The starting design is a 119-residue nanobody that sits against a DUF6968 domain-containing protein from Rhodobacterales, holding on with its CDR1 and CDR3 loops.

Target sequence: MGEPFVVRVYQIDGQDVECRFFQPKKDRGDYLCRYEIDLQGKPRIFHGYGVDQVQALLLAMQNAHVDLLVLRDRSRRRVEWFGDENLGLPIADGIQDLAPKNSY

Starting nanobody: QVKLQESGGGLVQPGESLTLSCAVSVRFFEYYVVGWYRQAPGKQREMVASIRGRTSADYLDSVKGRFTVSRDNTKNTVKLQMNSLKPEDTAIYYCNAYFDGIEDSEDYWGQGTQVTVSS

Here is the predicted structure of the unmutated complex.
């Protein structure tokens, strides 16, 4: 496992949580972008897949956004970026109701 | 509230086929890991097949090549195609699902469907 490519820090219930994206790499016929979210010292590992490096990264970021919004919706956690509910990641169609003020 | 409903069980002869179906009532269905488990009388429940995301599937070694798990994210269903059934496959088959996210998710279970392969 290499070093993360880019990292964003969120606040979940007032605690800093790293969201780490790794460089997209070729995996069989597609590209794979690993990402990690380190909740309470327990990193959870996930992936986004795409037809090229850019799509893999975009879909990984979109997936990470869903993961964070699910914490807010299902677990009632406070999830913030710089003290705001805007999480600054790409958002999938059909779930904009969970992130009404999404911007970059 | 997560609800799972299995269907498709029954009584068959060795060598025949059955298709089990599990309907999963959730939002974000594609983020759930859905599995088929079975339990024969007096035995521990064992994983038979599991499908994560859109394409990744795992199988119990004894069913590889005979059983195929698939999912339809538009209908929120997971199917288990069971071919070349053997008396050893007789069990109650359960659908299981959990959300594959940051926090640990509770496992959700269906009521089970009986599969009986006559000897």
């Amino acid at each position: 496992m290499g070093e993360p490519f880019v990292v964003r820090v969120y606040q979940i219930d007032g605690q800093d949580v790293e969201c780490r994206f790794f460089q997209p790499k070729k995996d069989r016929g597609d590209y794979l972008c690993r990402y990690e979210i380190d909740l309470q010292g327990k990193p959870r590992i996930f992936h986004g897949y795409g037809v090229d490096q850019v799509q893999a990264l975009l879909l990984a970021m979109q997936n990470a956004h869903v993961d964070l919004l699910v914490l807010r919706d299902r677990s009632r956690r406070r999830v913030e970026w710089f003290g705001d509910e805007n999480l600054g990641l790409p958002i999938a169609d059909g779930i904009q109701d969970l992130a009404p003020k999404n911007s970059y | 509230q997560v609800k799972l409903q299995e269907s498709g069980g029954g009584l068959v002869q060795p060598g025949e086929s059955l298709t089990l179906s599990c309907a999963v009532s959730v939002r974000f269905f594609e983020y759930y890991v859905v599995g088929w488990y079975r339990q024969a009388p007096g035995k521990q429940r064992e994983m038979v097949a599991s499908i994560r995301g859109r394409t990744s599937a795992d199988y119990l070694d004894s069913v590889k090549g005979r059983f195929t798990v698939s999912r339809d994210n538009t209908k929120n269903t997971v199917k288990l195609q069971m071919n070349s059934l053997k008396p050893e496959d007789t069990a109650i088959y359960y659908c299981n699902a959990y959300f594959d996210g940051i926090e640990d998710s509770e496992d959700y279970w269906g009521q089970g469907t009986q599969v009986t392969v006559s000897s």

All structures here are computed, and every verdict comes from a prediction of the interface rather than a measured affinity. Residues are numbered sequentially along each chain, not by an antibody scheme.

In CDR1, Phe28 rests on the target's Val66, Val70, Ile95 and Leu98, while Arg27 pairs with target Asp97. In CDR3, Ile102 nestles between strand and helix, among the target's Ile37, Leu39, Arg44, Asp67 and Leu71. Each trial changes the working design, meaning the best nanobody so far.

Does p.Glu103Ser enhance binding to the target? No, it reduces predicted binding. This CDR3 glutamate touches target Leu39 and Leu71, hydrogen-bonds to Ser75 and forms a salt bridge with Arg77. Serine may be too short to reach that surface, though the variant cannot be placed reliably enough to tell.

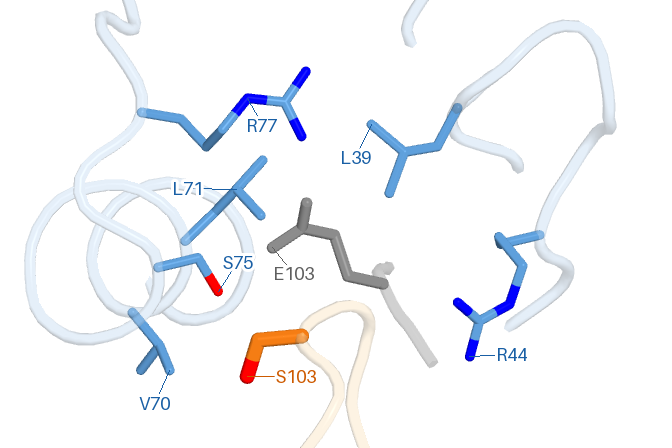
The p.Glu103Ser site, with the old side chain in gray, the new one in orange, and target residues including Leu71, Ser75 and Arg77 in blue. In every panel, a dashed line is a polar contact in that particular model; the discussion ignores those that don't recur across predictions.

What is the effect of p.Asp104Lys, next door in CDR3? Favourable: predicted binding improves, and Lys104 joins the working design. Salt bridges to target Lys42 and Arg44 give way to a glancing contact with Arg74 and Ser75, which hardly explains a gain. The cause may lie elsewhere, since binder Arg27 also switches from target Asp97 to Asp73 and Arg74.

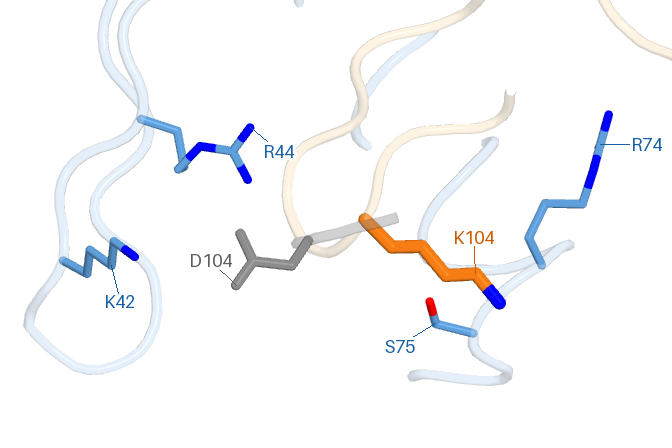
The p.Asp104Lys site with target Lys42, Arg44, Arg74 and Ser75.

Is p.Thr55Arg, in CDR2, a help, a hindrance or neither? A predicted hindrance, so it is dropped. Thr55 has no stable contact with the target at this stage, and the variant's placement is uncertain, so the contacts offer no explanation.

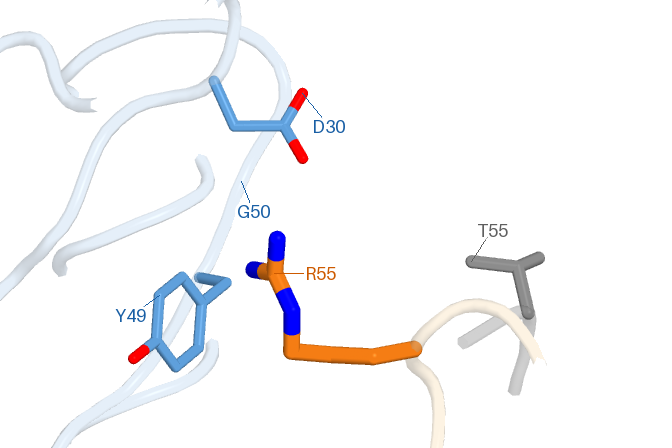
The p.Thr55Arg variant laid onto the earlier pose, near target Asp30, Tyr49 and Gly50.

Do p.Phe28Tyr and p.Tyr31Asn, both in CDR1, enhance binding? Yes, modelled binding improves, and both are kept. Tyr28 retains the ring's contacts with target Val66 and Val70 but sheds the others. Where Tyr31 leaned on target Val66 and Ile95, the smaller Asn31 hydrogen-bonds to Asp67 and the backbone of Asn63. Binder Thr55 also gains a hydrogen bond to target Asp30. The pair may let the nanobody settle more closely, though neither change can be credited alone.

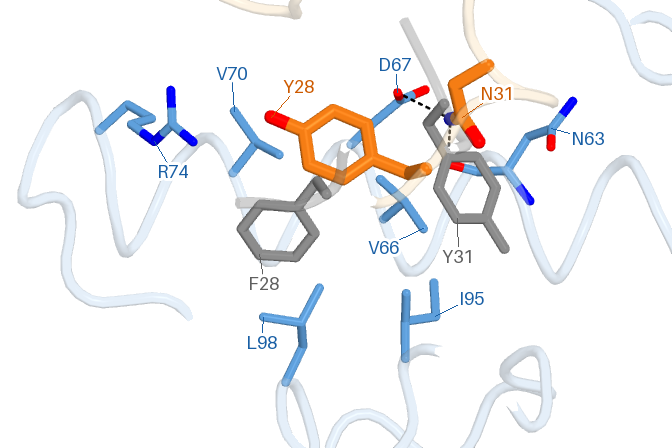
The p.Phe28Tyr and p.Tyr31Asn sites with target Asn63, Val66, Asp67 and Val70.

How do p.Thr55Gly and p.Ser56Thr affect binding? Very unfavourably: predicted binding suffers badly. In the working design, Thr55 hydrogen-bonds to target Arg28 and Asp30, and binder Ser56 lies against target Tyr49. Neither replacement holds a lasting contact. Glycine removes a side chain and adds flexibility, which may loosen CDR2.

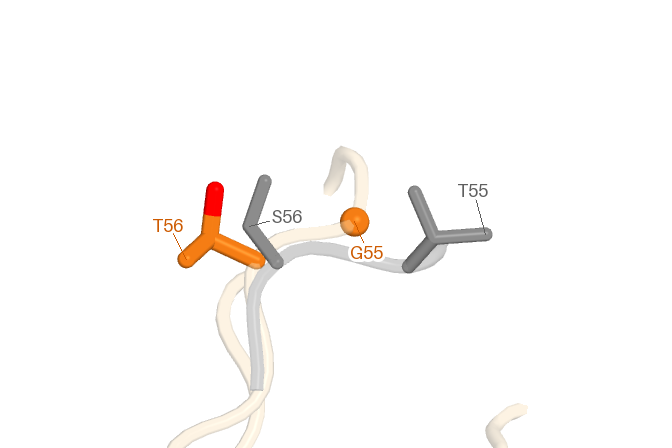
The p.Thr55Gly and p.Ser56Thr sites, with the old binder laid onto the new pose.

What is the verdict on p.Ser56Thr with p.Lys104Asp? A hindrance to computed binding. Thr56 stays against target Tyr49 and adds hydrogen bonds to Asp30, but Asp104 loses the lysine's bond to the backbone of target Arg74. Binder Tyr28 and Phe99 also leave target Val70. These losses along the helix may outweigh the new bonds, and neither change is kept.

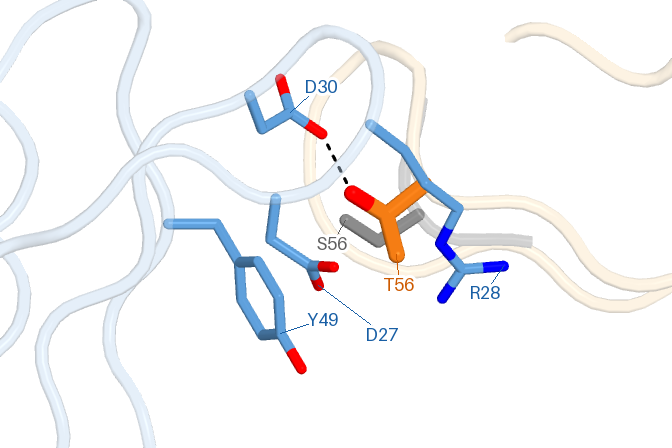
The p.Ser56Thr site with target Asp27, Arg28, Asp30 and Tyr49.

Does combining p.Tyr28Leu and p.Ser56Ile enhance binding? No, predicted binding falls sharply. Ile56 reaches beyond target Tyr49 to Arg28, Asp30 and Leu32, while binder position 28 trades target Val70 for Ile95. Losing the aromatic ring could be costly, as could pressing a greasy side chain against charged residues. This trial cannot separate the two.

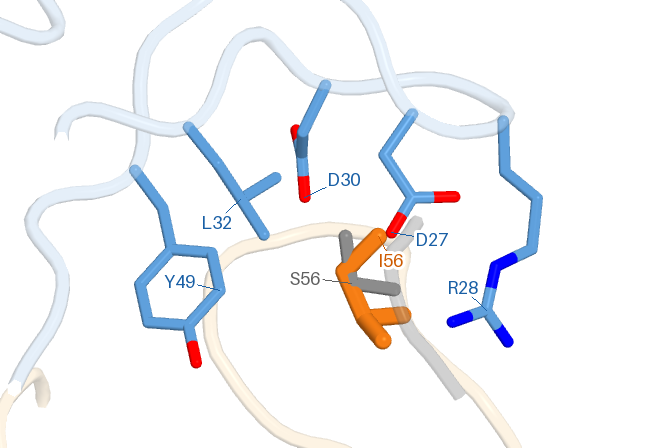
The p.Ser56Ile site with target Arg28, Asp30, Leu32 and Tyr49.

What effect do p.Gly53Arg, p.Thr55Pro and p.Ser56Asn have together? A strongly unfavourable one on modelled binding. Arg53 reaches target Asn63, but Pro55 only grazes target Asp30, and Asn56 leaves target Tyr49. Proline has neither threonine's hydroxyl nor a backbone NH, which plausibly accounts for the vanished hydrogen bonds. The whole nanobody shifts, and in CDR3 both Asp100 and Gly101 lose their bonds to target Arg44.

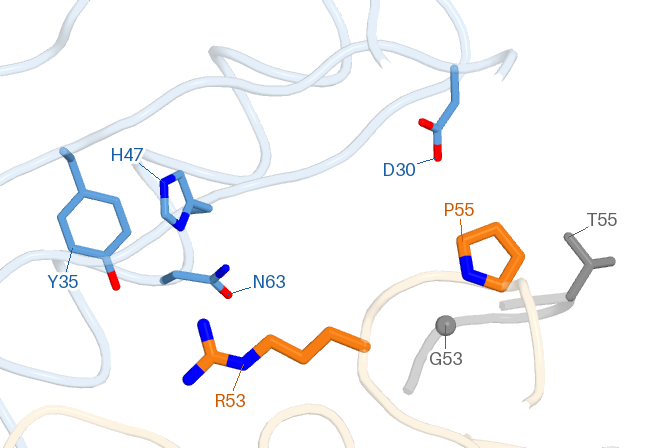
The p.Gly53Arg and p.Thr55Pro sites near target Asp30, Tyr35, His47 and Asn63, with the old binder laid onto the new pose.

Do p.Phe99Val and p.Ile102Val help or hinder? They greatly hinder predicted binding, and no dependable pose emerges. Phe99 covers target Val70, while Ile102 fills a largely hydrophobic pocket lined by target Ile37, Leu39, Phe46, Leu68 and Leu71. Valine is also hydrophobic but smaller, so it probably leaves one or both sites underfilled.

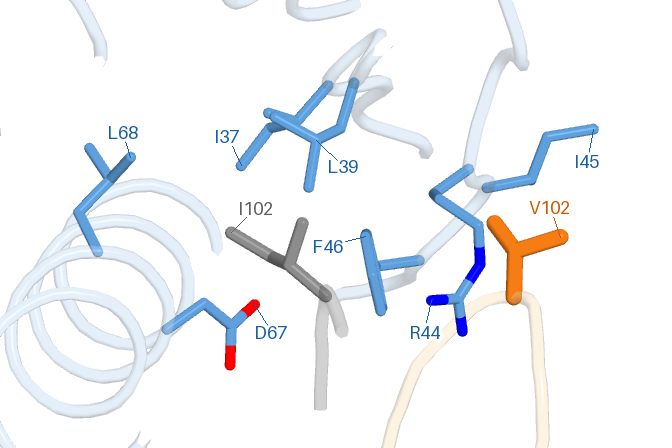
The p.Ile102Val change laid onto the earlier pose, among target Ile37, Leu39, Phe46 and Leu68.

Does p.Phe99Glu with p.Gly101Asn enhance binding? No, expected binding is far weaker, and the variant cannot be positioned with confidence. Glutamate puts a charge where the ring met target Val70. Gly101 bonds through its backbone to target Arg44 and may have little room for a side chain. Either change could unseat CDR3.

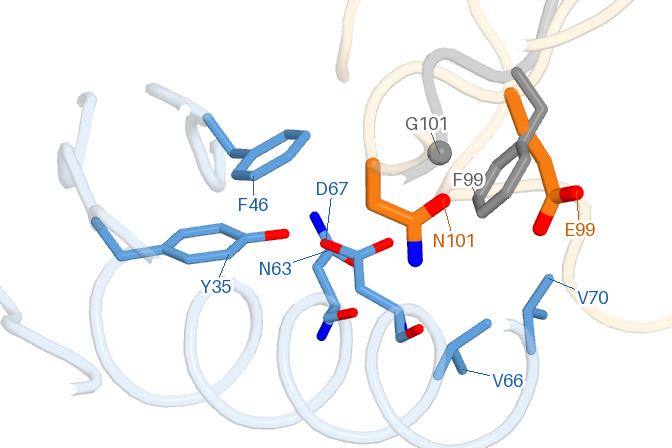
The p.Phe99Glu and p.Gly101Asn changes laid onto the earlier pose, near target Phe46, Val66, Asp67 and Val70.

How does binding respond to p.Arg52Tyr and p.Arg54Gly in CDR2? It suffers heavily in the prediction. Position 52 moves from target Tyr49 to Phe46, and Gly54 loses the arginine's salt bridge and backbone hydrogen bond to target Asp30. Binder Thr55 loses a bond to that aspartate too, suggesting that the loop's grip has loosened.

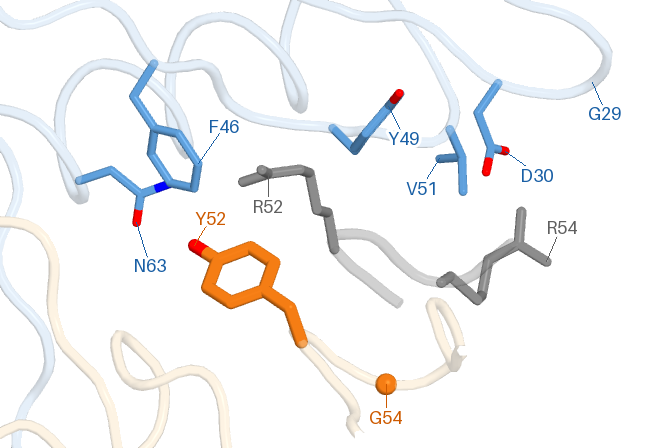
The p.Arg52Tyr and p.Arg54Gly sites with target Asp30, Phe46 and Tyr49.

What is the verdict on p.Arg54Phe, p.Thr55Arg and p.Ser56Thr together? A predicted help, and all three enter the working design. Phe54 gives up the salt bridge to target Asp30 but lays its ring on Gly50 and Val51. Arg55 touches target Gly29, Thr56 meets target Arg28 and Tyr49, and all three bond through their backbones to target Asp30. Added packing on a well-anchored loop may explain the gain. Arg55 and Thr56 each appeared in losing trials, so context seems to matter.

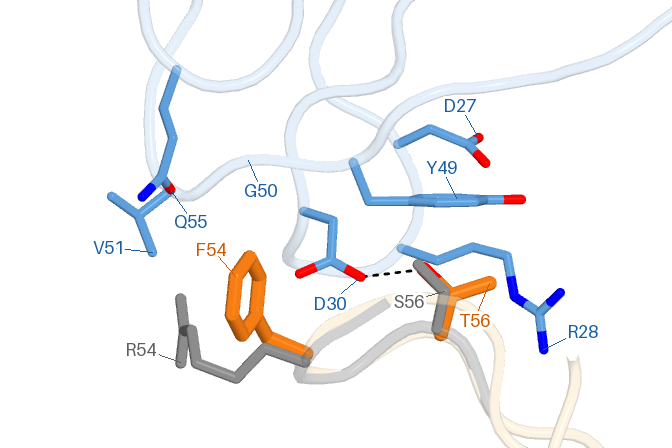
The p.Arg54Phe and p.Ser56Thr sites with target Arg28, Asp30, Tyr49, Gly50 and Val51.

Do p.Ala57Thr and p.Glu103Leu enhance binding? No, they reduce computed binding. In CDR2, Thr57 keeps alanine's backbone bond to target Arg28. Leu103 spreads over target Val70, Leu71, Arg74 and Ser75 but cannot make glutamate's polar bonds. That trade may be the cost, or it may be the contacts that binder Tyr28 and Asn31 lose with target Val70 and Val66.

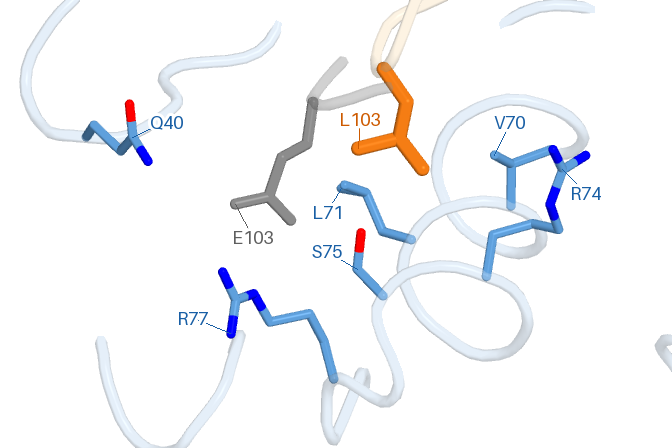
The p.Glu103Leu site with target Val70, Leu71, Arg74, Ser75 and Arg77.

What is the effect of p.Val34Leu alongside p.Ala57Thr and p.Glu103Leu? Unfavourable: predicted binding suffers, and the working design stands. Position 34 in CDR1 makes no persistent target contact with either side chain. The other two changes behave as in the previous trial, so the extra leucine appears to offer no rescue.

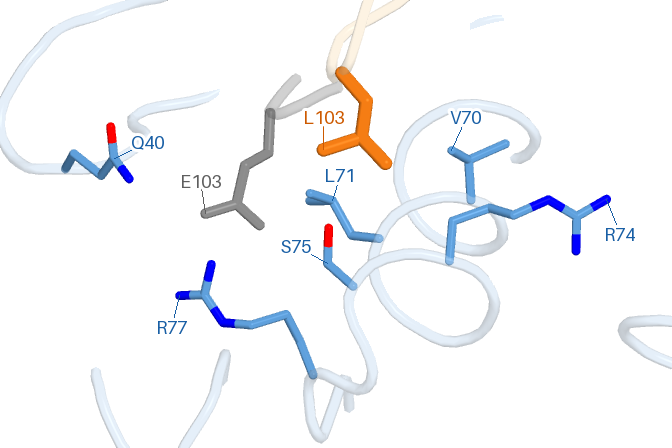
The p.Glu103Leu site in this variant, with target Gln40, Val70, Leu71 and Arg74.

Are p.Phe54Lys and p.Gly101Asp a help, a hindrance or neither? A major hindrance to modelled binding, with no trustworthy pose. Lysine removes the ring from target Gly50 and Val51, while aspartate adds bulk and charge where the binder's backbone meets target Arg44. Both substitutions tried at Gly101 accompany large losses, although neither is tested alone.

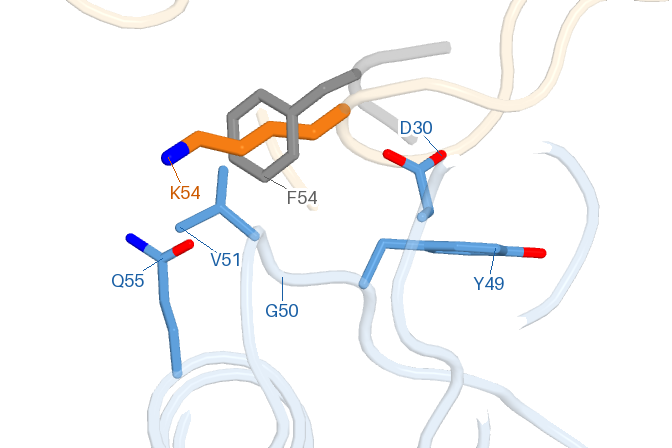
The p.Phe54Lys change laid onto the earlier pose, near target Asp30, Tyr49, Gly50 and Val51.

Does p.Tyr32Arg with p.Glu103Leu enhance binding? Yes, predicted binding improves, and both are carried forward. Leu103 exchanges glutamate's links to target Leu71, Ser75 and Arg77 for packing against Val70 and Arg74. Position 32 has no steady contact before or after, yet CDR1 adjusts: Tyr28 gains a backbone-to-backbone bond with target Asp93, and Glu30 reaches target Leu59. Since Leu103 lost in other company, an indirect effect of Arg32 is plausible but unproven.

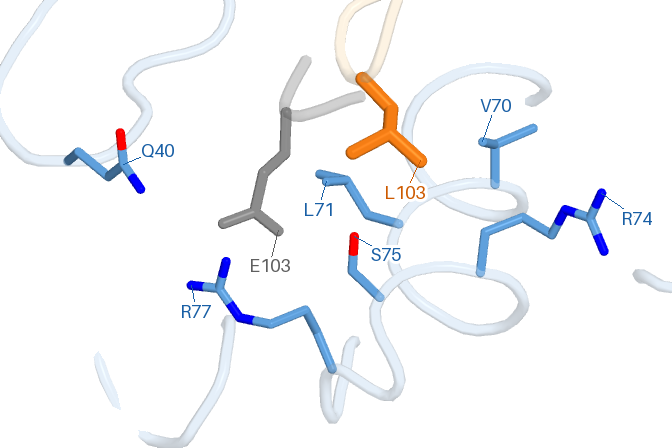
The p.Glu103Leu site with target Val70, Leu71, Arg74 and Arg77.

How does p.Arg52Asn affect binding? Very unfavourably: expected binding drops steeply, and the pose becomes uncertain. Arg52 forms a salt bridge with target Asp27 and lies against Tyr49, despite the like charge of target Arg28 nearby. Short, neutral asparagine probably cannot replace that reach and charge.

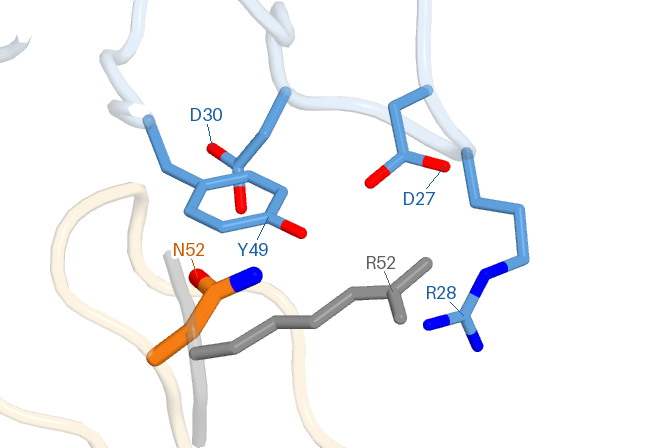
The p.Arg52Asn variant laid onto the earlier pose, near target Asp27, Arg28 and Tyr49.

What is the verdict on p.Ala57Thr with p.Lys104Gly? Neither help nor hindrance, really: predicted binding is about the same, and the working design stays. Thr57 makes a backbone bond to target Arg28, which alanine only brushes, while binder Arg55 loses bonds to target Gly29 and Val51. These shifts may cancel. Position 104 now has no stable target contact as either lysine or glycine.

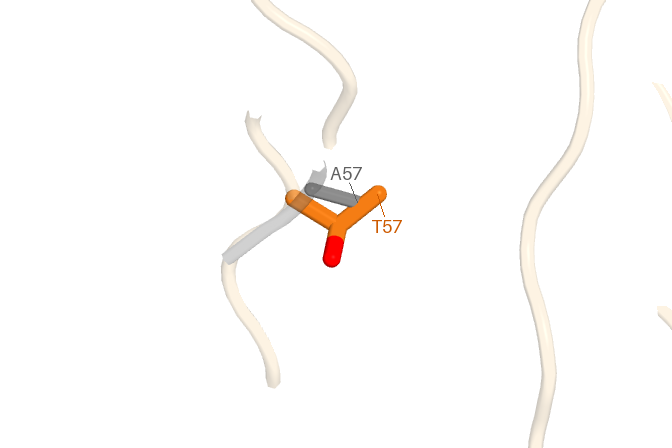
A close-up of the p.Ala57Thr site.

The best design overall carries p.Phe28Tyr, p.Tyr31Asn, p.Tyr32Arg, p.Arg54Phe, p.Thr55Arg, p.Ser56Thr, p.Glu103Leu and p.Asp104Lys. It is predicted to bind far better than the start, through a confidently modelled interface that uses all three loops.

Final nanobody: QVKLQESGGGLVQPGESLTLSCAVSVRYFENRVVGWYRQAPGKQREMVASIRGFRTADYLDSVKGRFTVSRDNTKNTVKLQMNSLKPEDTAIYYCNAYFDGILKSEDYWGQGTQVTVSS

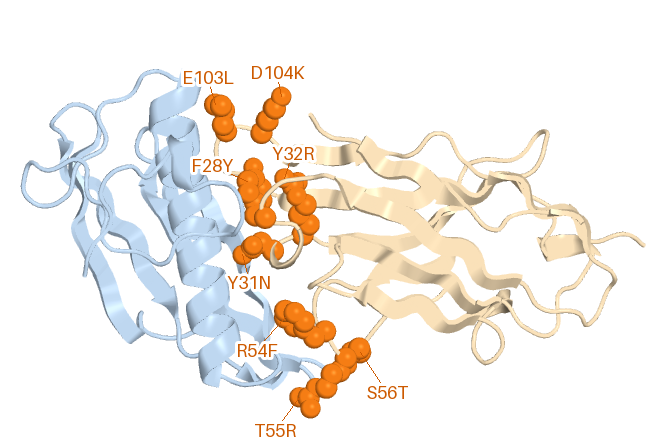
The final complex, with the target in pale blue, the binder in pale orange and side chains that differ from the start as orange spheres.

So what does this target want from a binder? In CDR3, the predictions favor substantial hydrophobic side chains around a small glycine: Phe99 on the target helix, Gly101 left alone, and Ile102 in the pocket between helix and strands. Position 103 does well with glutamate or leucine, depending on the accompanying changes.

In CDR2, they favor a long, positive Arg52 facing target Asp27, an aromatic Phe54 over target Tyr49, Gly50 and Val51, and a backbone at positions 54 to 56 that can hydrogen-bond to target Asp30. In CDR1, they favor an aromatic residue at 28 against target Val66 and Ile95, with a small polar residue at 31 beside target Gln62 and Asn63.

The predictions argue against shortening Arg52, serine at 103, glycine or proline in the stretch that grips target Asp30, and shrinking or charging the hydrophobic part of CDR3. Most of these preferences come from changes made together, so they are best treated as combinations that work in this setting.